Mutations at the interface of a nanobody designed against MazF

The target is MazF from Staphylococcaceae, an endoribonuclease that serves as the toxin of a bacterial toxin–antitoxin system. Its site consists of surface loops and the adjoining strands, and carries both basic and acidic side chains.

Target sequence: MVNQYDVIKVNLNPVKGNEKGKYRPCVVVSDTDFNNKVNIVWVLPVTSREKRYPTDVIIETMDNNIHGVVDCSQMRALDLGSHSYKLEDKLQQSCKTKVIERIKAILSI

Starting nanobody (VHH): EVQLVESGGGVVQPGGSLRLSCVASRIDRDDSAIAWYRQTPGNQRDWLATIISEGSKKYADSVKGRFTVSRDNAKNTVYLQMNSLRPEDTALYYCRDQWNDYWGQGTLVTVSS

This is the structural model for those sequences.
């Protein structure tokens, strides 16, 4: 099971056409109790581009195993019961704060 | 599938320099972060430096100011320039494709008189 602010890699295969299927690092942002109850998680993808938009957060993880930018504008819902995933790292506390501030701004709460 | 091959390791005196290379069979322009790690016997691999596809770099405190990571996308190669080497830098050095969890086989660096 995954906790809020875990960083997981999720295999997005299969893909179609010119799509590239790979493990993509994602930040779990849905509540831990929610994740356990419904087996669906909300995640934000990590990208390997530089910070460019106000909604981007440079990722900071506890073990420094994930680098890049959290794209806070691209929330996805995943059924982890059906997906192959790997727990890779966890967000540092300061990064959790930045991510939640972006989500709140996008949702106007 | 990505294959990673490190090279450039060798024996060097303290204070010396080496440049390591990590040649990848391909590097995804949008989905690559290439990192360098090192390992001494009996220990876990230690993260040293990462470069993302757009060129931003991050370093472990232990090597900041001495090591520089860079990439040449035309050659699918990432470099680790190591300066002011110390005996404590003796290790097996690995590159890793952070997205896909591919590791190279390693290149040995020995810093000794």
């Amino acid at each position: 099971m995954v906790n809020q602010y875990d960083v997981i890699k999720v295999n997005l295969n299969p893909v179609k056409g010119n799509e590239k299927g790979k493990y993509r690092p994602c930040v779990v942002v849905s509540d831990t109790d929610f994740n356990n109850k419904v087996n669906i998680v909300w995640v934000l993808p990590v990208t390997s581009r530089e910070k460019r938009y106000p909604t981007d957060v440079i990722i900071e993880t506890m073990d420094n195993n994930i680098h890049g930018v959290v794209d806070c504008s691209q929330m996805r819902a995943l059924d982890l019961g059906s997906h192959s995933y790997k727990l890779e790292d966890k967000l540092q506390q300061s990064c959790k704060t930045k991510v939640i501030e972006r989500i709140k701004a996008i949702l106007s709460i | 599938e990505v294959q990673l091959v490190e090279s450039g390791g060798g024996v060097v005196q303290p204070g010396g320099s080496l440049r390591l290379s990590c040649v990848a069979s391909r590097i995804d322009r949008d989905d690559s972060a290439i990192a360098w790690y090192r390992q001494t016997p009996g220990n876990q691999r230690d993260w040293l430096a990462t470069i993302i596809s757009e060129g931003s770099k991050k370093y472990a405190d232990s090597v900041k100011g001495r090591f520089t990571v860079s990439r040449d996308n035309a050659k699918n190669t990432v470099y680790l320039q190591m300066n002011s080497l110390r005996p404590e830098d003796t290790a097996l050095y690995y590159c890793r494709d952070q997205w896909n969890d591919y590791w190279g086989q390693g290149t040995l660096v020995t810093v000794s008189s």

All structures and outcomes here are computed by a structural model, so the effects are plausible but untested by experiment. Residues are numbered sequentially along each chain, not by an antibody scheme.

At the start, the binder's CDR1 meets target K22, R24 and S48, and CDR2 lies along the target's S48–R52 loop and H67. CDR3 reaches target K9, P25, V46, N65–H67, K86 and E88, among others, while framework residues touch target N64, N65 and H67. Each design mutates the template, meaning the best design so far, and is compared with it. All mutations are in the binder.

Design 1. I52H is inferior to the starting template by the score. In CDR2, I52 packs against target S48 and H67. The histidine variant cannot be placed on the target with confidence, so its contacts are unknown, but a flat, polar ring may be a poor substitute for an aliphatic side chain here.

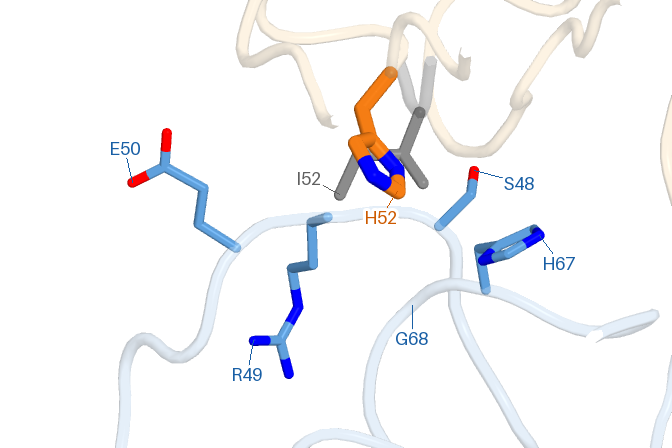
Binder mutation I52H near target S48 and H67, with the old side chain in gray, the new one in orange and target residues in blue. Here and below, any dashes link polar atoms that lie close in one sampled model; the text follows the consensus of the predictions, so the two can differ.

Design 2. With Q98D, predicted binding is much weaker. Q98 in CDR3 hydrogen-bonds to the backbone of target N65 and H67 and to the H67 side chain, packs against N65 and I66, and bonds to K9 through its own backbone. No reliable complex emerges for the mutant. Aspartate is shorter and lacks the amide's hydrogen-bond donor, so it probably cannot sustain this network.

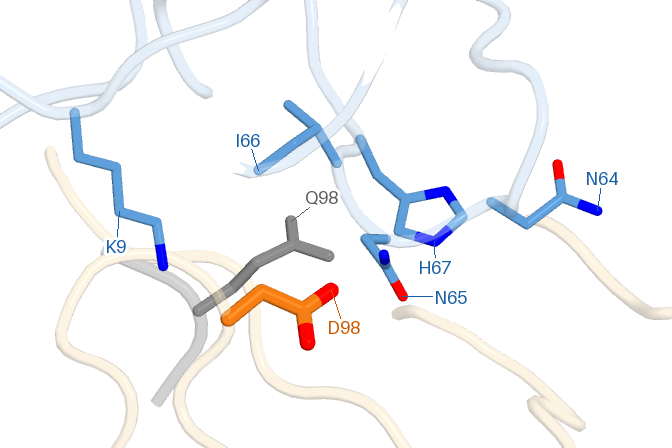
Binder mutation Q98D with target K9 and N64–H67.

Design 3. T50I is predicted to destabilize the complex. T50 in CDR2 both packs against target H67 and hydrogen-bonds to it. The mutant's placement is uncertain, but isoleucine adds bulk and removes the hydroxyl, which suggests that H67 prefers a small polar partner here.

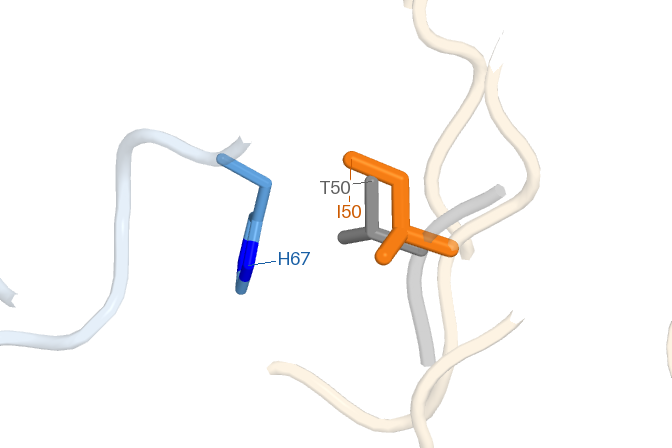
Binder mutation T50I beside target H67.

Design 4. I52Y is far inferior by the score. The isoleucine that rests on target S48 and H67 gives way to a large aromatic ring, and the model finds no dependable binding arrangement. Together with design 1, this suggests that the space between the two target loops accommodates rings poorly.

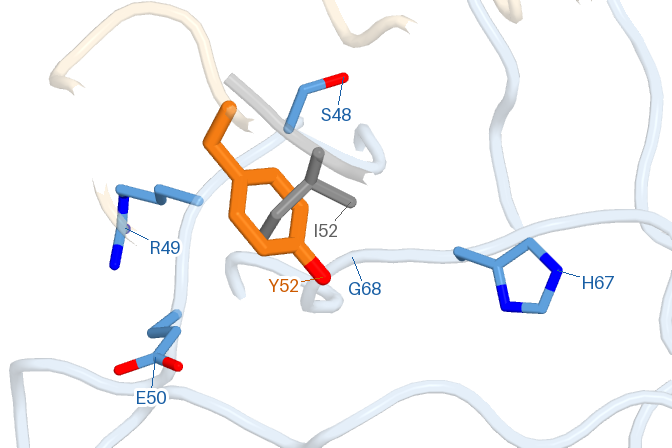
Binder mutation I52Y among target S48–E50, H67 and G68.

Design 5. D30Q leaves predicted binding essentially unchanged. This CDR1 residue hydrogen-bonds to target S48 through its own backbone, both before and after the mutation, which probably explains why the side chain matters little. The starting design remains the template.

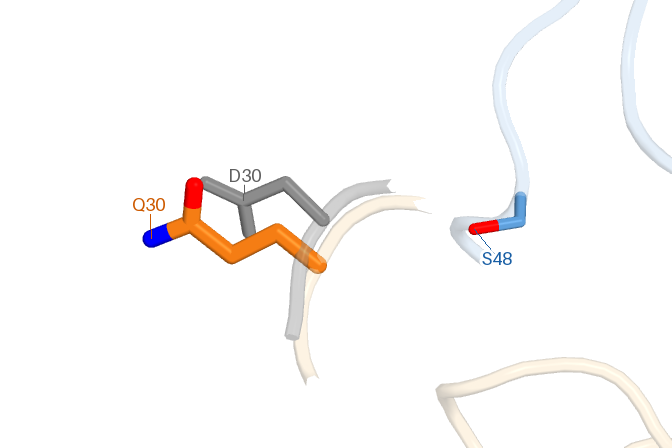
Binder mutation D30Q near target S48.

Design 6. I52L is predicted to stabilize the complex and becomes the template. Packing shifts from target S48 and H67 to H67 and G68, while binder D101 loses its salt bridge to target K9. Leucine is as large and as nonpolar as isoleucine but branches farther from the backbone, a shape that may fit better against this loop.

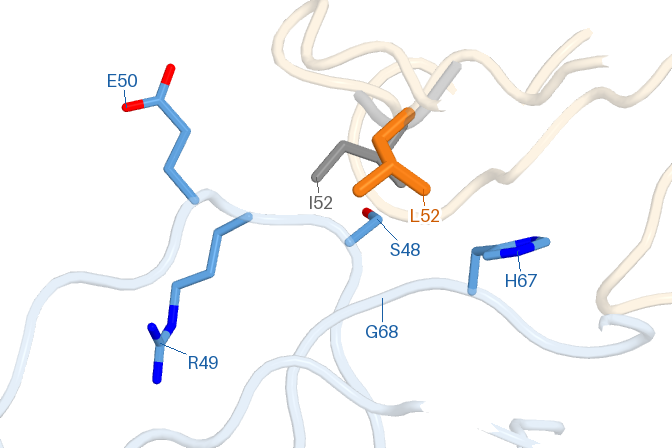
Binder mutation I52L with target S48–E50, H67 and G68.

Design 7. For D101Q, predicted binding is much weaker than for the new template. D101 in CDR3 forms a salt bridge with target K86, although it also lies near the like-charged E88. The neutral mutant yields no trustworthy pose. Attraction to the lysine appears to matter more than relief of the repulsion.

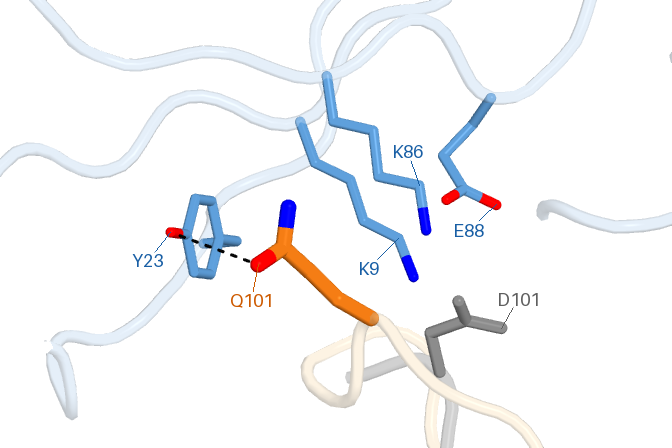
Binder mutation D101Q near target K9, Y23, K86 and E88.

Design 8. D31S is inferior by the score. In the template, D31 of CDR1 forms salt bridges with target K22 and R24, whereas serine only grazes R24 and S48. Binder D101 regains its bridge to target K9, but this apparently does not make up for losing the charge that faces the basic patch.

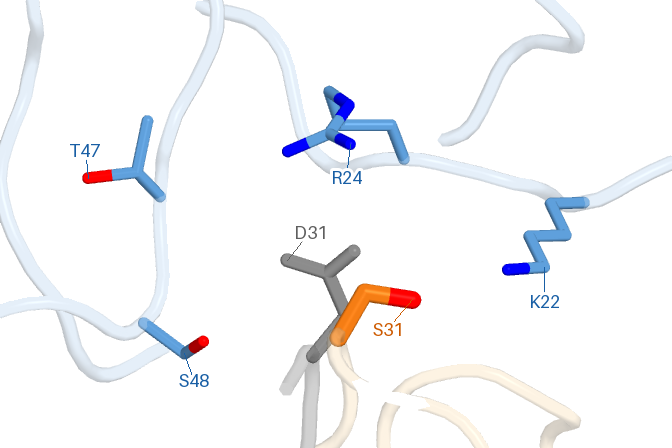
Binder mutation D31S with target K22, R24, T47 and S48.

Design 9. W99H gives stronger predicted binding and is carried forward. In CDR3, histidine retains tryptophan's packing on target P25, V46, T47 and S48 and its hydrogen bond to the H67 backbone, but gives up contact with R24 and K9. Binder D31 and S53 gain hydrogen bonds to the backbone of target S48, D30 loses its bond to that residue, and D101 now packs on target K9. The smaller ring may let the neighbouring loops settle more favorably around S48.

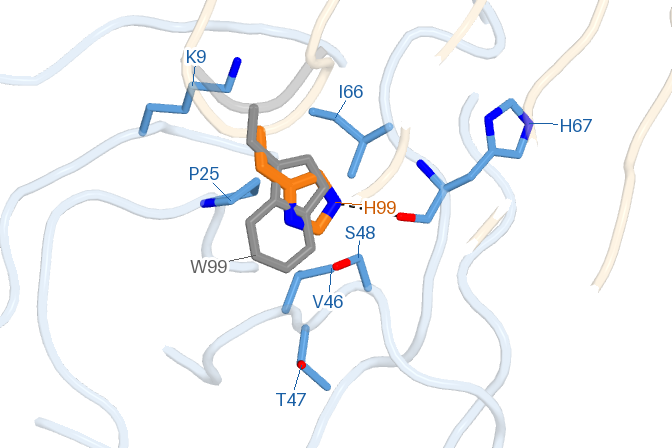
Binder mutation W99H with target K9, P25, V46–S48, I66 and H67.

Design 10. E54D+K58R is superior by the score, and both CDR2 mutations enter the template. D54 keeps the hydrogen bond to the backbone of target E50 and packs on R49. It sheds both the unfavorable approach to the E50 carboxylate and the salt bridge to target R52. R58 packs on target H67 as lysine did and adds a salt bridge to E50. Nearby, binder L52 gains packing on R49, and S56 loses a hydrogen bond to E50. Better charge matching around E50 is a plausible cause, though neither mutation is tested alone.

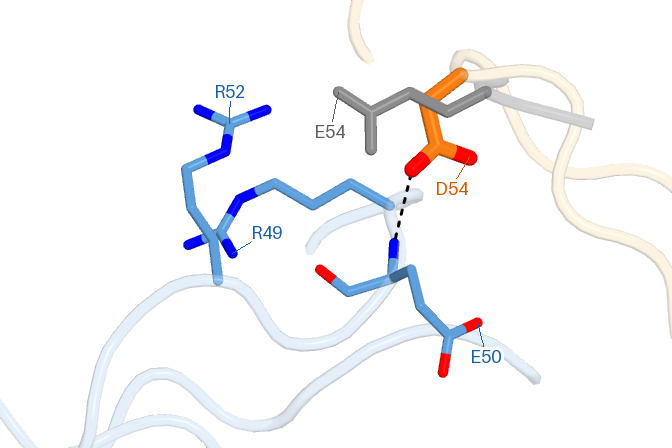
Binder mutation E54D with target R49, E50 and R52.

Design 11. Predicted binding is weaker with S32L. The backbone of S32 in CDR1 hydrogen-bonds to target S48, but leucine makes only marginal contact there. Binder S53 also loses its packing on S48, and Q98 its bond to the target N64 backbone, although D31 and L52 gain contacts with S48. The larger side chain may displace the local backbone.

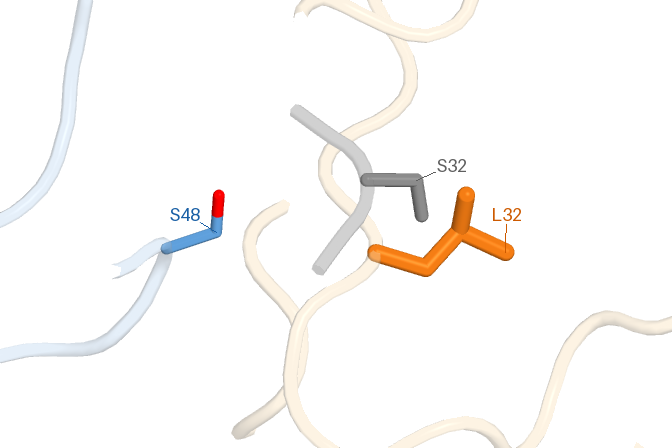
Binder mutation S32L beside target S48.

Design 12. S53Y is predicted to destabilize the complex. S53 in CDR2 packs on target S48 and hydrogen-bonds to it through both backbone and side chain, while tyrosine is almost out of contact. Binder D31 loses its bond to the S48 backbone, R58 loses its salt bridge to target E50, and D54 moves near that like charge. The ring probably cannot fit where serine sits, shifting CDR2.

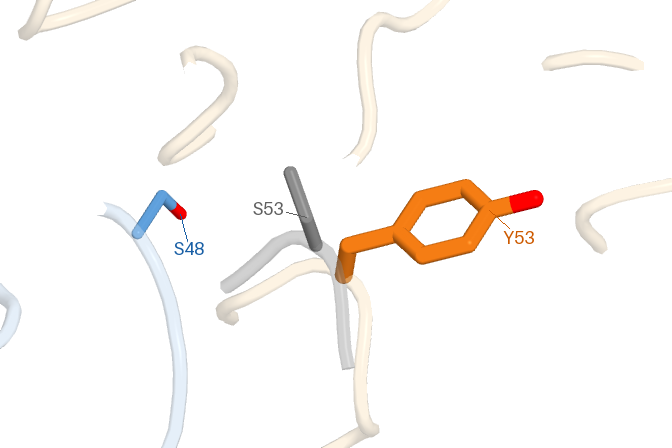
Binder mutation S53Y beside target S48.

Design 13. S32G is inferior to the template by the score. Like leucine, glycine loses the backbone hydrogen bond to target S48, and binder S53 and Q98 lose the same contacts as in design 11. Since both a larger and a smaller residue fare worse, bulk alone is not the explanation. Serine may hold the backbone in the conformation this bond needs.

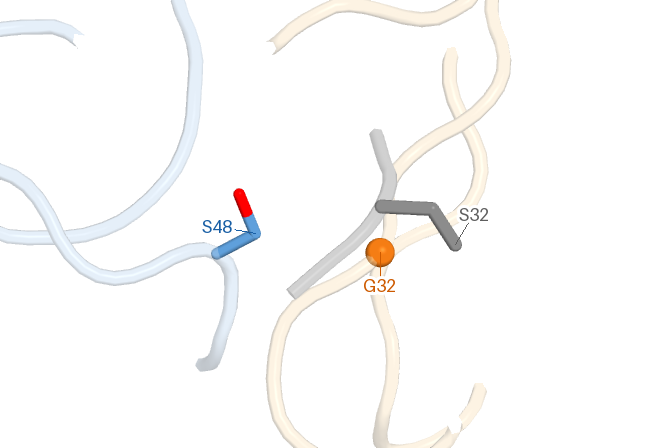
Binder mutation S32G next to target S48.

Design 14. Q98E weakens predicted binding. Glutamate keeps the bonds to target K9 and H67 and the packing on I66, but loses the hydrogen bonds to the N64 and N65 backbone. Framework Y37 of the binder also trades its bond to N65 for one to the N64 backbone. A carboxylate cannot donate to backbone carbonyls as an amide can, which fits both acidic variants here. Glutamate's greater reach may explain why it is less damaging than aspartate.

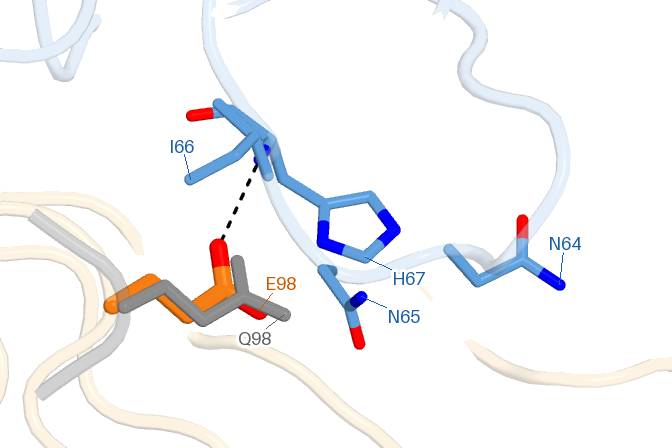
Binder mutation Q98E along target N64–H67.

Design 15. D31E+Q98E is inferior by the score. E31 preserves the salt bridge to target R24 and the hydrogen bond to T47, and now bonds to S48 through its own backbone. E98 again loses the bonds to the target N64 and N65 backbone. Q98E alone is already unfavorable, so D31E does not rescue it, and its own effect remains unclear.

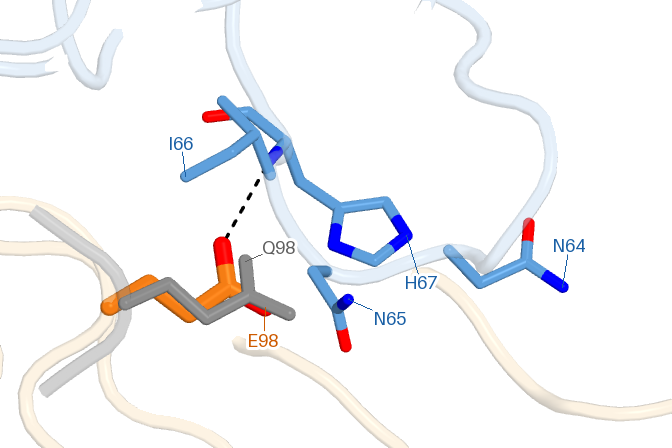
Binder mutation Q98E, from the double mutant, with target N64–H67.

Design 16. L52Y is predicted to destabilize the complex greatly. L52 now packs against target R49, H67 and G68, and the tyrosine variant has no well-defined placement. The result echoes design 4 on a different template, again suggesting that the ring is too bulky.

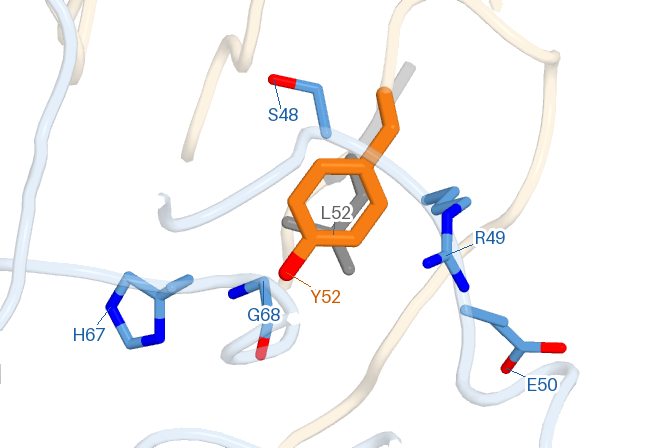
Binder mutation L52Y among target S48–E50, H67 and G68.

Design 17. With S32G+L52F, predicted binding is much weaker. G32 again loses the backbone bond to target S48. F52 keeps leucine's packing partners and adds S48, but the binder loses the hydrogen bonds from T50 to target H67 and from Y37 to N65, along with W47's packing on N64. The drop exceeds that for S32G alone, so phenylalanine probably contributes, perhaps by prying the binder away from the H67 loop.

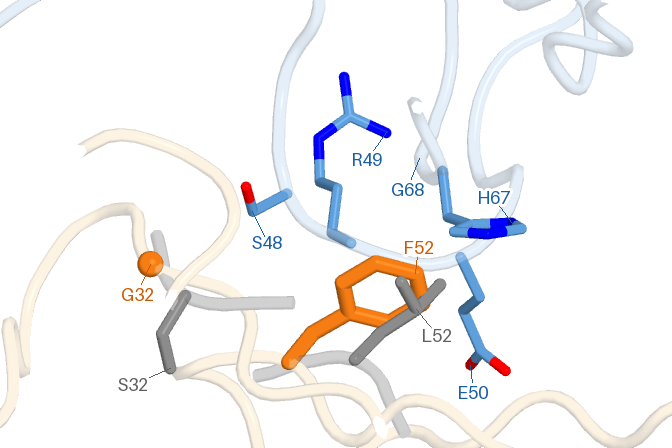
Binder mutations L52F and S32G with target S48–E50, H67 and G68.

Design 18. L52F+D54S is far inferior by the score. F52 packs on target S48, R49, H67 and G68. S54 hydrogen-bonds to the side chain of target E50 instead of its backbone and no longer packs on R49. Binder T50 and Y37 again lose their bonds to H67 and N65, and S32 loses its bond to S48. The recurring losses point toward phenylalanine, but the effects of the two mutations cannot be separated.

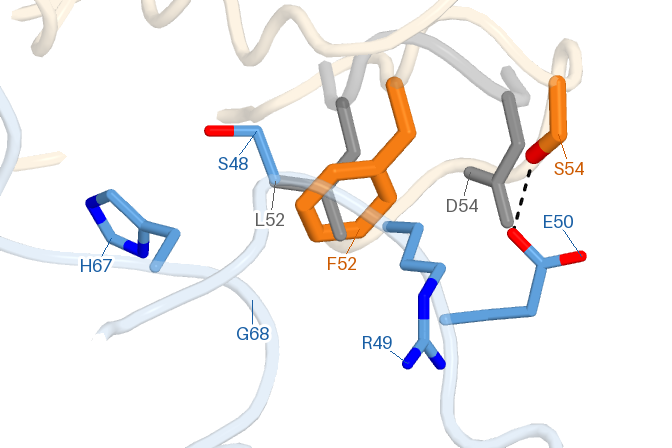
Binder mutations L52F and D54S with target S48–E50, H67 and G68.

Design 19. S56G is superior by the score and is kept. S56 in CDR2 packs on target E50, whereas glycine scarcely reaches it, so the contacts do not explain the gain. Glycine may ease the CDR2 turn or leave more room for E50.

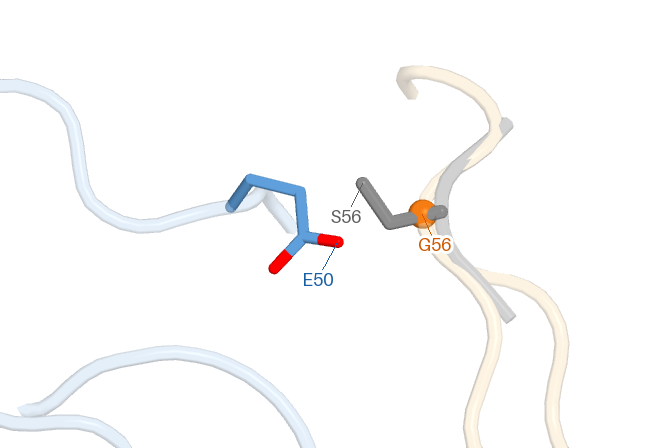
Binder mutation S56G near target E50.

The best design overall is design 19, which carries I52L+E54D+S56G+K58R+W99H. Its predicted binding is much stronger than that of the starting nanobody, and its interface is modelled with confidence.

Final nanobody: EVQLVESGGGVVQPGGSLRLSCVASRIDRDDSAIAWYRQTPGNQRDWLATILSDGGKRYADSVKGRFTVSRDNAKNTVYLQMNSLRPEDTALYYCRDQHNDYWGQGTLVTVSS

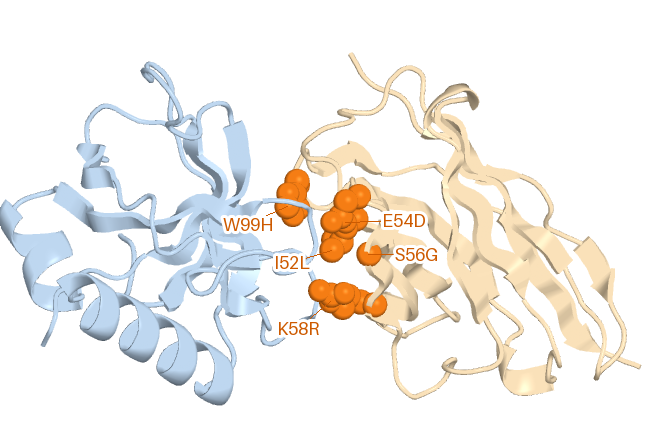
The whole final complex, with the target in pale blue, the binder in pale orange and the side chains that differ from the start as orange spheres.

The predictions favor a binder that closely surrounds target S48 and H67. Next to S48, they prefer serine at binder positions 32 and 53. Along the target's N64–H67 loop, they prefer the hydroxyl of T50 and the neutral amide of Q98, supported by framework Y37 and W47. Between these loops, leucine is the best residue tried at position 52, and histidine is preferred to tryptophan at position 99, against target P25 and V46–S48.

Around this core, the predictions favor complementary charges: binder D31 facing target R24, and D101 facing K9 and K86. Near target E50, they favor D54 and R58 as a pair, and glycine at binder position 56, while position 30 tolerates glutamine. The changes to avoid, by these predictions, are rings at positions 52 and 53, leucine or glycine at 32, isoleucine at 50, an acid at 98, and loss of the negative charge at 31 or 101.